Researcher: The surface our binder covers is a patch of loops and helices on a hydrogenase maturation protease from Archaeoglobi. The binder has 90 residues and faces it with its second and third helices.

Target: MPLILFLGNSLYAEDSIALLVGEILKERLEAEGFEVEILERIGYSLIDYIAGRDSVIIVDSMIGEYGEVKLIEDLKSFAAFSPKSPHYAGLPEAIELMKALNLPLPERILVLGIGIRDPYTIGEIPQGLSAMVRDIAEKVYSEIGNCSKLN

Starting binder: MSILEIIKKEFEKLKELLEELKEEASKSKNKTFKRLERYFNRQFEELVEMFEIIKKLGDEEYDKQIKKQVKHLRRLTKRLIKKVKEDNKQ

In silico complex, binder last:
Amino acid sequence: MPLILFLGNSLYAEDSIALLVGEILKERLEAEGFEVEILERIGYSLIDYIAGRDSVIIVDSMIGEYGEVKLIEDLKSFAAFSPKSPHYAGLPEAIELMKALNLPLPERILVLGIGIRDPYTIGEIPQGLSAMVRDIAEKVYSEIGNCSKLN
Amino acid sequence: MSILEIIKKEFEKLKELLEELKEEASKSKNKTFKRLERYFNRQFEELVEMFEIIKKLGDEEYDKQIKKQVKHLRRLTKRLIKKVKEDNKQ
């Protein structure tokens, strides 16, 4: 069963973007058979959610342009994707920890990065980004479908 | 005891474990354990910073979430210490 994780921090203005996208997409994705989790960076352990899974898609913020959605594949060999959020656990380090603890790694981990410019400002989402949330959500939905053969 | 005092005590427990992890990782020939020790310390520092912000907000939901994350990191730290100790004995 594919697992879709939307990760963000609602305390921060832009680092909340994936949480909002997750809220928009959750019911559609679940209706198509995906398991969906929308997780605050505060109070979660990425390892607890992905250990023993076959396939995981992580939707998170990354430093980039507003409206941008970028797919990162094949992280089993430490592919160099690392969102610039100060509160992101660091997927390469999480994989190293799972290996050190002999936890079962997923066979496939994909990351969909949503472009943000400022991971640190506390407050409300800027209008330039919020105006694009539905377009971003449709891009993310399309990428999830392409990666997982929604059938 | 207030929830803020409970969280402070959880941070103290975590700090003690991180000192133990540092000691055990310093003995290790495995560079991965040293890298993970530094990573856990960065996570701790980030949690402290977030706690300082959250204290000013007074929002019980954020208080509960930071408490959960400190406890999660404590559990992972304990597991990593055990693994490093086992590796150091071999």
């Amino acid at each position: 069963m594919p697992l879709i994780l939307f990760l963000g921090n609602s305390l921060y203005a832009e680092d909340s973007i994936a949480l909002l996208v997750g809220e928009i997409l959750k019911e559609r994705l679940e209706a198509e058979g995906f398991e969906v989790e929308i997780l605050e960076r505060i109070g979660y352990s990425l390892i607890d959610y992905i250990a023993g899974r076959d396939s995981v898609i992580i939707v998170d913020s990354m430093i980039g342009e507003y409206g941008e959605v970028k797919l990162i594949e094949d992280l089993k060999s430490f592919a160099a994707f690392s969102p610039k959020s100060p509160h992101y656990a660091g997927l390469p380090e999480a994989i190293e920890l799972m290996k050190a603890l002999n936890l079962p790694l997923p066979e496939r981990i994909l990351v969909l990065g949503i472009g943000i410019r400022d991971p640190y400002t506390i407050g409300e989402i800027p209008q330039g980004l919020s105006a694009m949330v539905r377009d971003i959500a449709e891009k993310v939905y399309s990428e999830i479908g392409n990666c997982s053969k929604l059938n | 005891m207030s929830i803020l005092e409970i969280i402070k005590k959880e941070f103290e427990k975590l700090k003690e474990l991180l000192e133990e992890l540092k000691e055990e990782a310093s003995k290790s020939k495995n560079k991965t354990f040293k890298r993970l020790e530094r990573y856990f310390n960065r996570q701790f520092e980030e949690l402290v910073e977030m706690f300082e912000i959250i204290k000013k907000l007074g929002d019980e939901e954020y208080d509960k979430q930071i408490k959960k994350q400190v406890k999660h990191l404590r559990r992972l730290t304990k597991r990593l210490i055990k693994k490093v100790k086992e590796d150091n004995k071999q």

Modeller: Every structure and outcome here is a computed prediction, and no binding has been measured. Each round makes replacements in the incumbent, the best binder so far.

Researcher: Take p.Gln43Glu and p.Tyr62His. Gln43 has no lasting contact, while Tyr62 hydrogen-bonds to target Ser10 and rests on Leu11. How does the variant compare with the start?

Modeller: It is predicted to bind better and becomes the incumbent. His62 keeps both interactions with a smaller ring, Glu43 sits lightly near target Arg41, and binder Gln69 gains a hydrogen bond to that arginine. Added negative charge may suit this spot, though either replacement could be responsible.

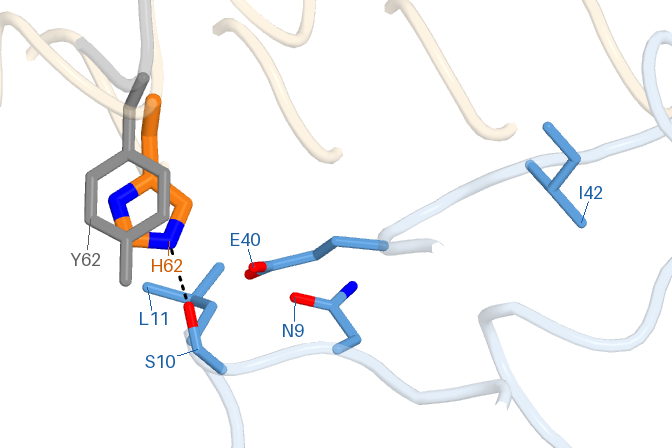
Position 62 in p.Tyr62His, old side chain gray and new orange, with target residues including Ser10 and Leu11 in blue. These views use one predicted model apiece and draw its polar contacts as dashes; the text goes by what most predictions agree on, which may be fewer bonds.

Researcher: Leu36 lies against target Glu96 and Leu97, and Gln65 against Glu40. What happens to binding with p.Leu36Asn and p.Gln65His?

Modeller: It likely falls sharply, so the incumbent stays. The variant cannot be placed reliably on the target. A polar asparagine plausibly makes a poor partner for target Leu97.

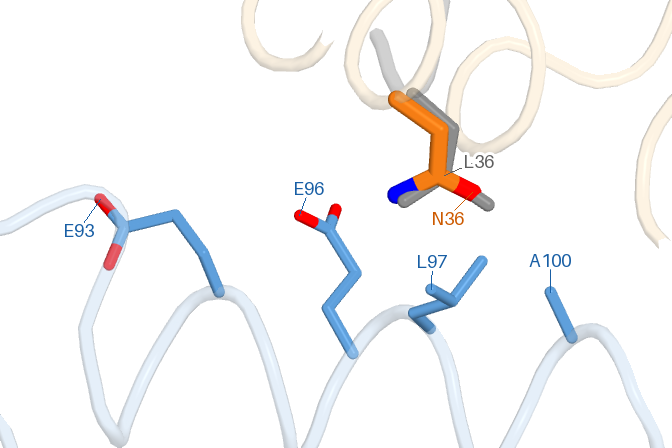
The p.Leu36Asn site with target Glu93, Glu96, Leu97 and Ala100.

Researcher: How is binding affected by p.Leu47Phe and p.Leu73Asn? Leu47 grazes target Arg41, and Leu73 makes no consistent contact.

Modeller: Negatively, in the prediction, and neither is kept. Phe47 reaches target Ile42 and Asn73 stays uninvolved, but binder Gln69 loses its hydrogen bonds to Arg41. Asparagine may also weaken the helix, which it supports less well than leucine.

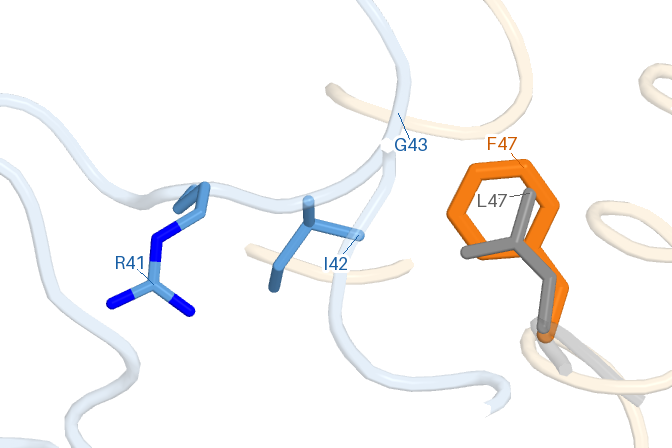
The p.Leu47Phe site with target Arg41, Ile42 and Gly43.

Researcher: Tell me whether p.Leu36Phe with p.Phe40Ile gains or loses affinity. Leu36 contacts target Glu96 and Leu97, and Phe40 spans Tyr44 and Leu97.

Modeller: It loses predicted affinity and is dropped. Phe36 extends to target Ala100, but Ile40 retains only Tyr44. Moving the ring along the helix apparently fails to replace a side chain bridging Tyr44 and Leu97.

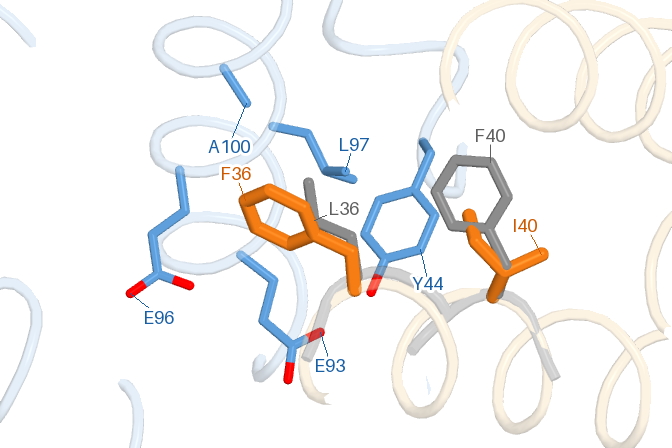
The p.Leu36Phe and p.Phe40Ile sites with target Tyr44, Glu96, Leu97 and Ala100.

Researcher: Do p.Leu47Met and p.Met50His push affinity up or down? Leu47 brushes target Arg41, while Met50 touches both Leu11 and Arg41.

Modeller: Far down, as modelled, so the incumbent stands. Met47 remains marginal, His50 keeps only target Leu11, and binder Gln69 loses a hydrogen bond to Arg41. A rigid, polar ring may fit these loops less well than flexible methionine.

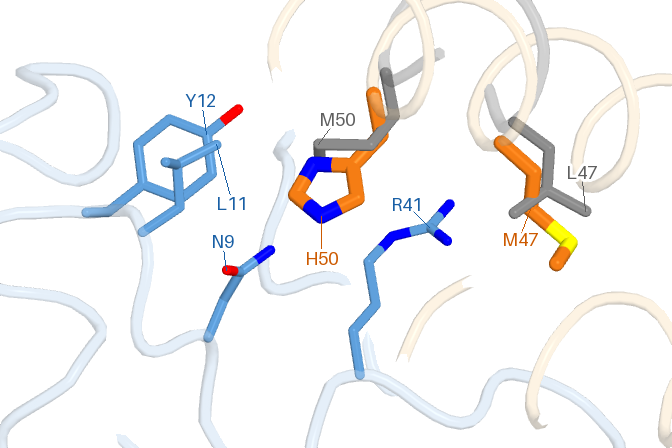
The p.Met50His and p.Leu47Met sites with target Leu11 and Arg41.

Researcher: Now pair p.Leu36Phe with p.Arg79Val. Leu36 sits on target Glu96 and Leu97, and Arg79 skims Asp48, Leu101 and Leu103. How does this compare with the incumbent?

Modeller: It is predicted to bind much worse and is set aside. Phe36 again adds target Ala100, and Val79 just reaches Leu101. Binder Thr32 comes off Glu96 and Gln69 loses a hydrogen bond to Arg41, so the larger ring may be disturbing the fit.

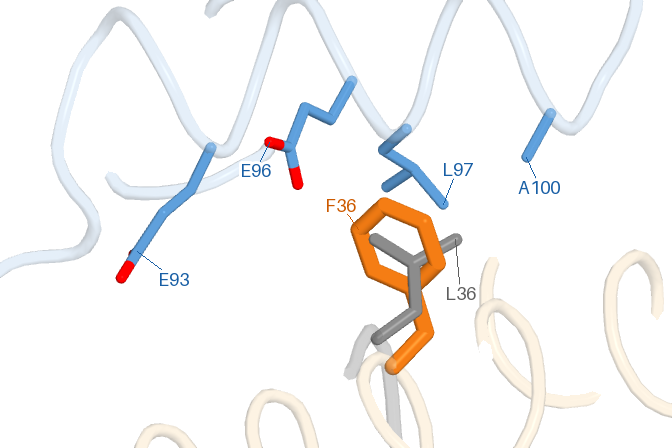
The p.Leu36Phe site with target Glu93, Glu96, Leu97 and Ala100.

Researcher: What happens with p.Arg35Phe, p.Leu36Phe and p.Gln65Lys? Arg35 forms a salt bridge with target Glu96, Leu36 meets Glu96 and Leu97, and Gln65 meets Glu40.

Modeller: Binding likely drops steeply, and none is retained. The binder shifts, putting Phe36 against target Tyr44, Glu93 and Leu97, and Lys65 against Ser10 and Leu11. Phe35 finds no stable partner and binder Phe40 leaves Leu97. The lost salt bridge and added bulk could both contribute.

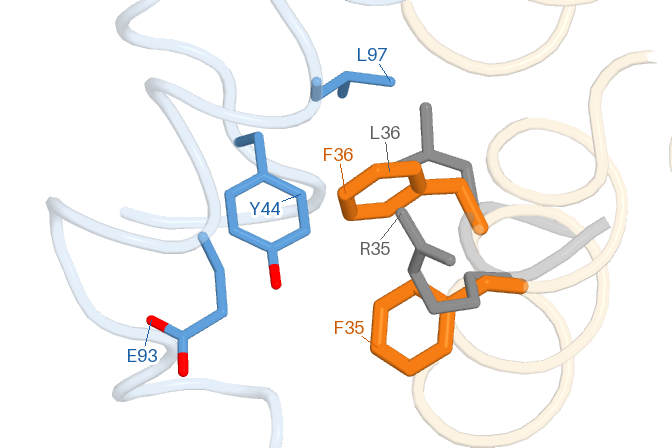
The p.Leu36Phe and p.Arg35Phe sites with target Tyr44, Glu93 and Leu97, the old binder laid onto the new pose.

Researcher: How is binding affected by p.Arg35Phe with p.Leu76Phe? Arg35 pairs with target Glu96, and Leu76 touches Tyr44 and Ile47.

Modeller: Negatively, by prediction, leaving the incumbent in place. Phe76 adds target Leu97 and Leu101, and Phe35 rests on Glu93. That extra packing seems not to repay the lost salt bridge and the loss of binder Gln69's hydrogen bonds to Arg41.

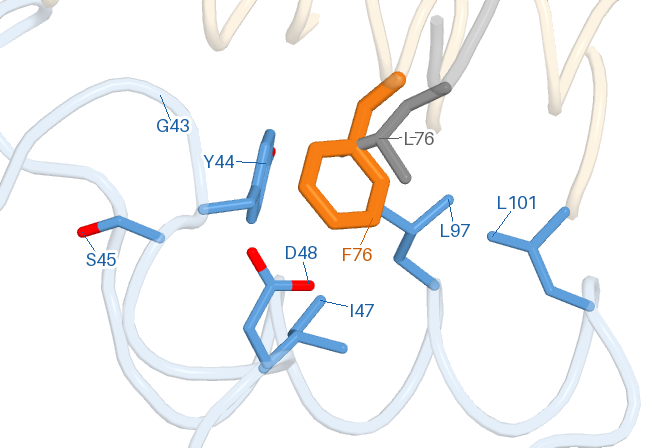
The p.Leu76Phe site with target Tyr44, Ile47, Leu97 and Leu101.

Researcher: Does p.Leu36Glu with p.Gln69Arg gain or lose affinity? Leu36 contacts target Glu96 and Leu97, while Gln69 hydrogen-bonds to Arg41, including its backbone.

Modeller: It loses a great deal of predicted affinity and is discarded. No dependable binding arrangement emerges. Both replacements could bring like charges together, Glu36 beside target Glu96 and Arg69 beside target Arg41.

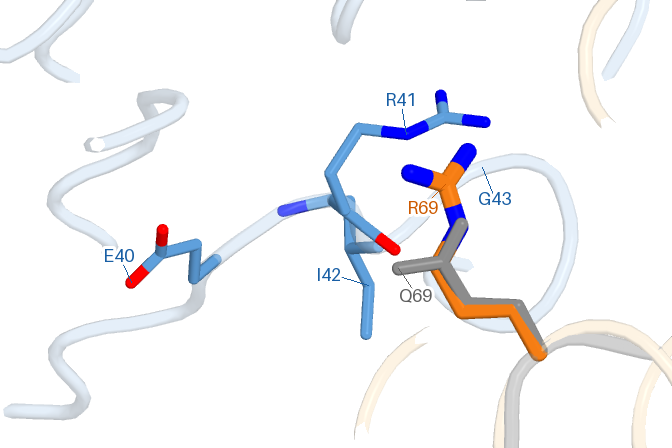
The p.Gln69Arg site with target Glu40, Arg41 and Ile42, the variant laid onto the earlier design's pose.

Researcher: I'd welcome your opinion on p.Gln65Ile and p.Gln69Glu. Gln65 leans on target Glu40, and Gln69 hydrogen-bonds to Arg41. Up or down?

Modeller: Up, in the prediction, making this the incumbent. Ile65 keeps the contact with target Glu40, and Glu69 forms a salt bridge with Arg41. Charge complementarity would fit both this and the Arg69 result, although Ile65 may share the credit.

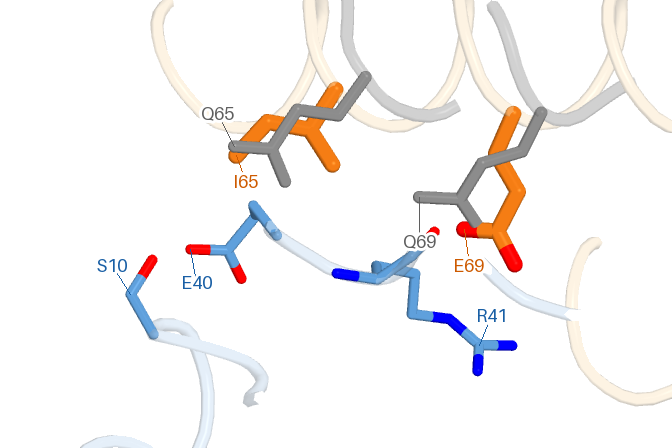
The p.Gln69Glu and p.Gln65Ile sites with target Ser10, Glu40 and Arg41.

Researcher: Following p.Leu36His and p.Lys83Val, how does the binder compare? Leu36 covers target Glu96 and Leu97, and Lys83 lies along Ala100 and Leu101.

Modeller: It is expected to bind worse, so the incumbent holds. His36 keeps the same neighbours, Val83 only grazes its own, and binder Thr32 leaves Glu96. Histidine may be too polar or the wrong shape for target Leu97.

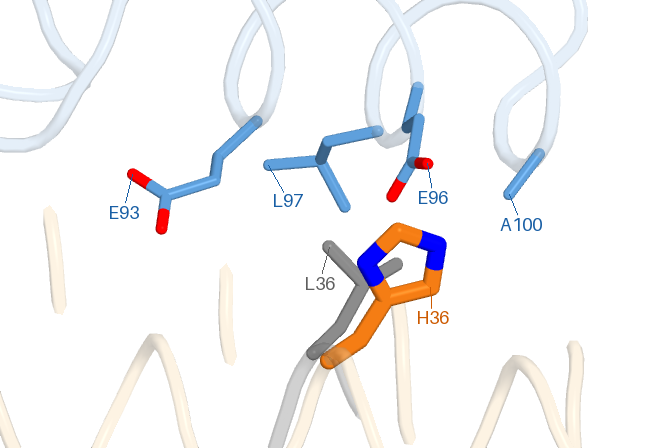
The p.Leu36His site with target Glu93, Glu96, Leu97 and Ala100.

Researcher: What happens with p.Tyr39Asn, p.Arg79Ala and p.Lys83Val? Tyr39 touches target Tyr44 and Glu93 and hydrogen-bonds to Glu96. Arg79 now forms a salt bridge with Asp48, and Lys83 contacts Ala100 and Leu101.

Modeller: Binding likely goes up, and all three enter the incumbent. Asn39 keeps only target Glu93, while Ala79 and Val83 hardly reach the target. Binder Arg35 settles against Glu96 and Met50 against Ile42, but several contacts with Arg41 disappear. These changes don't readily explain the gain. Val83 is evidently tolerable here, which casts more suspicion on His36 in the previous round.

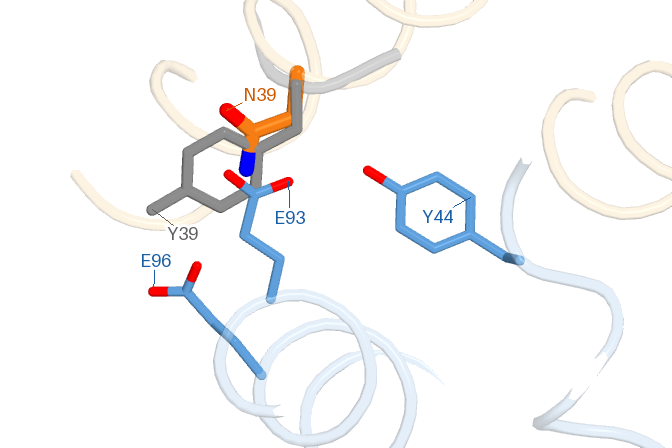
The p.Tyr39Asn site with target Tyr44, Glu93 and Glu96.

Researcher: How is binding affected by p.Phe40Pro and p.Ile66Ser? Phe40 bridges target Tyr44 and Leu97, while Ile66 has no regular partner there.

Modeller: Very negatively, as computed, and both are dropped. The binder has no trustworthy placement. Proline removes the ring and probably disrupts the second helix, while serine may weaken the binder's own packing.

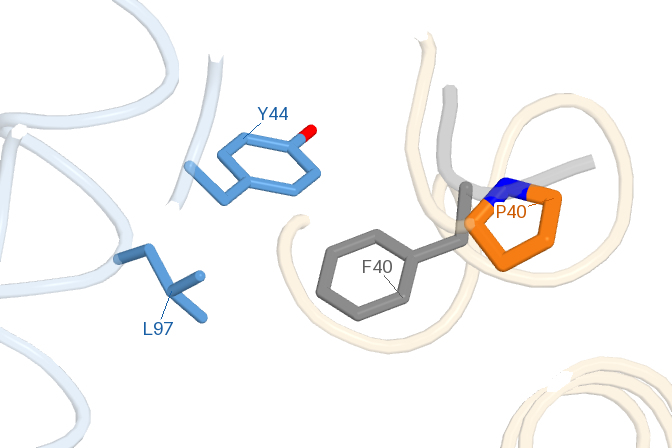
The p.Phe40Pro site with target Tyr44 and Leu97.

Researcher: Tell me whether p.Glu43Tyr, p.His62Phe and p.Leu73Phe together gain or lose affinity. Glu43 and Leu73 touch target Tyr44, with Glu43 also near the like-charged Glu93. His62 hydrogen-bonds to Ser10 and touches Leu11.

Modeller: They lose predicted affinity, and the incumbent remains. Tyr43 hydrogen-bonds to the backbone of target Gly43, and Phe73 stays on Tyr44. Phe62 keeps Leu11 but cannot bond to Ser10 as tyrosine and histidine do, which may be the cost.

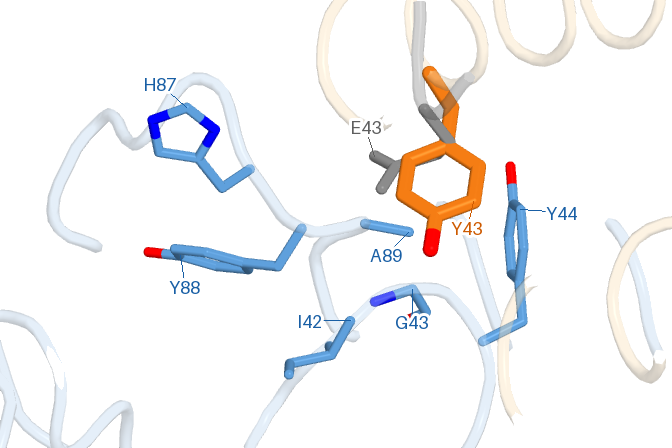
The p.Glu43Tyr site with target Gly43, Tyr44 and His87.

Researcher: Up or down for p.Arg42Leu and p.Glu69Asp? Arg42 has a salt bridge to target Glu93, and Glu69 now rests on Ile42.

Modeller: Down, in the prediction, so neither carries forward. Leu42 loses touch with the target, Asp69 only skims Arg41 and Ile42, and binder His72 and Leu73 leave Tyr44. The missing charge pair and aspartate's shorter reach are both plausible causes.

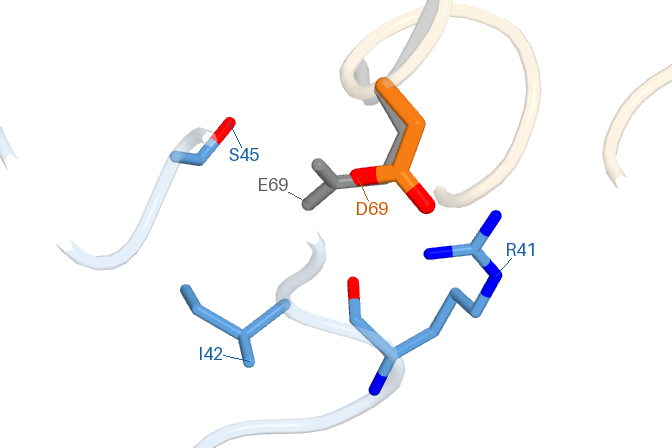
The p.Glu69Asp site with target Arg41, Ile42 and Ser45.

Researcher: Thr32 and Arg35 both contact target Glu96, the arginine through a salt bridge. How does the binder compare after p.Thr32Glu and p.Arg35Asp?

Modeller: It is predicted to bind worse, and the incumbent is unchanged. Glu32 scarcely meets target Glu96, and Asp35 puts a negative charge beside it, probably turning attraction into repulsion.

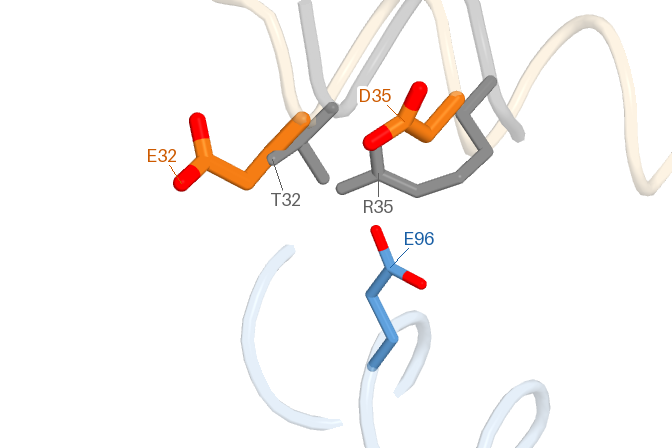
The p.Arg35Asp and p.Thr32Glu sites with target Glu96.

Researcher: Which design is best overall?

Modeller: The incumbent from round twelve, carrying p.Tyr39Asn, p.Gln43Glu, p.Tyr62His, p.Gln65Ile, p.Gln69Glu, p.Arg79Ala and p.Lys83Val. It is predicted to bind far better than the start, with a confidently modelled interface.

Final binder: MSILEIIKKEFEKLKELLEELKEEASKSKNKTFKRLERNFNREFEELVEMFEIIKKLGDEEHDKIIKKEVKHLRRLTKALIKVVKEDNKQ

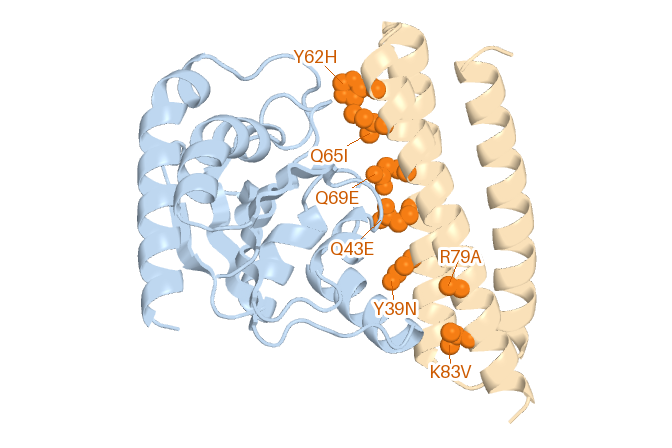
The whole final complex, target pale blue and binder pale orange, with side chains that differ from the start as orange spheres.

Researcher: What does this target want from a binder?

Modeller: Replacements always come in groups, so single-position preferences are inferences. The predictions favor a nonpolar centre, with binder Leu36 and Phe40 on target Leu97, and Phe40, Leu73 and Leu76 around target Tyr44. Beside it, binder Arg35 and Arg42 supply positive charges for target Glu96 and Glu93, and His72 hydrogen-bonds to Asp48.

Along the target's loops, they favor flexible Met50 against Leu11 and Ile42, and a hydrogen-bonding ring at binder position 62 for Ser10. Binder Ile65 lies on target Glu40, and position 69 does best with glutamate, although its salt bridge to Arg41 gives way to contact with Ile42 in the final design. Small side chains suffice at binder positions 39, 79 and 83.

The predictions disfavor polar or bulkier substitutes for Leu36, losing the ring or breaking the helix at Phe40, removing Arg35 or Arg42, and putting acids near target Glu96 or arginine near target Arg41. Adding aromatic bulk for extra contact brings no predicted gain in any combination tried.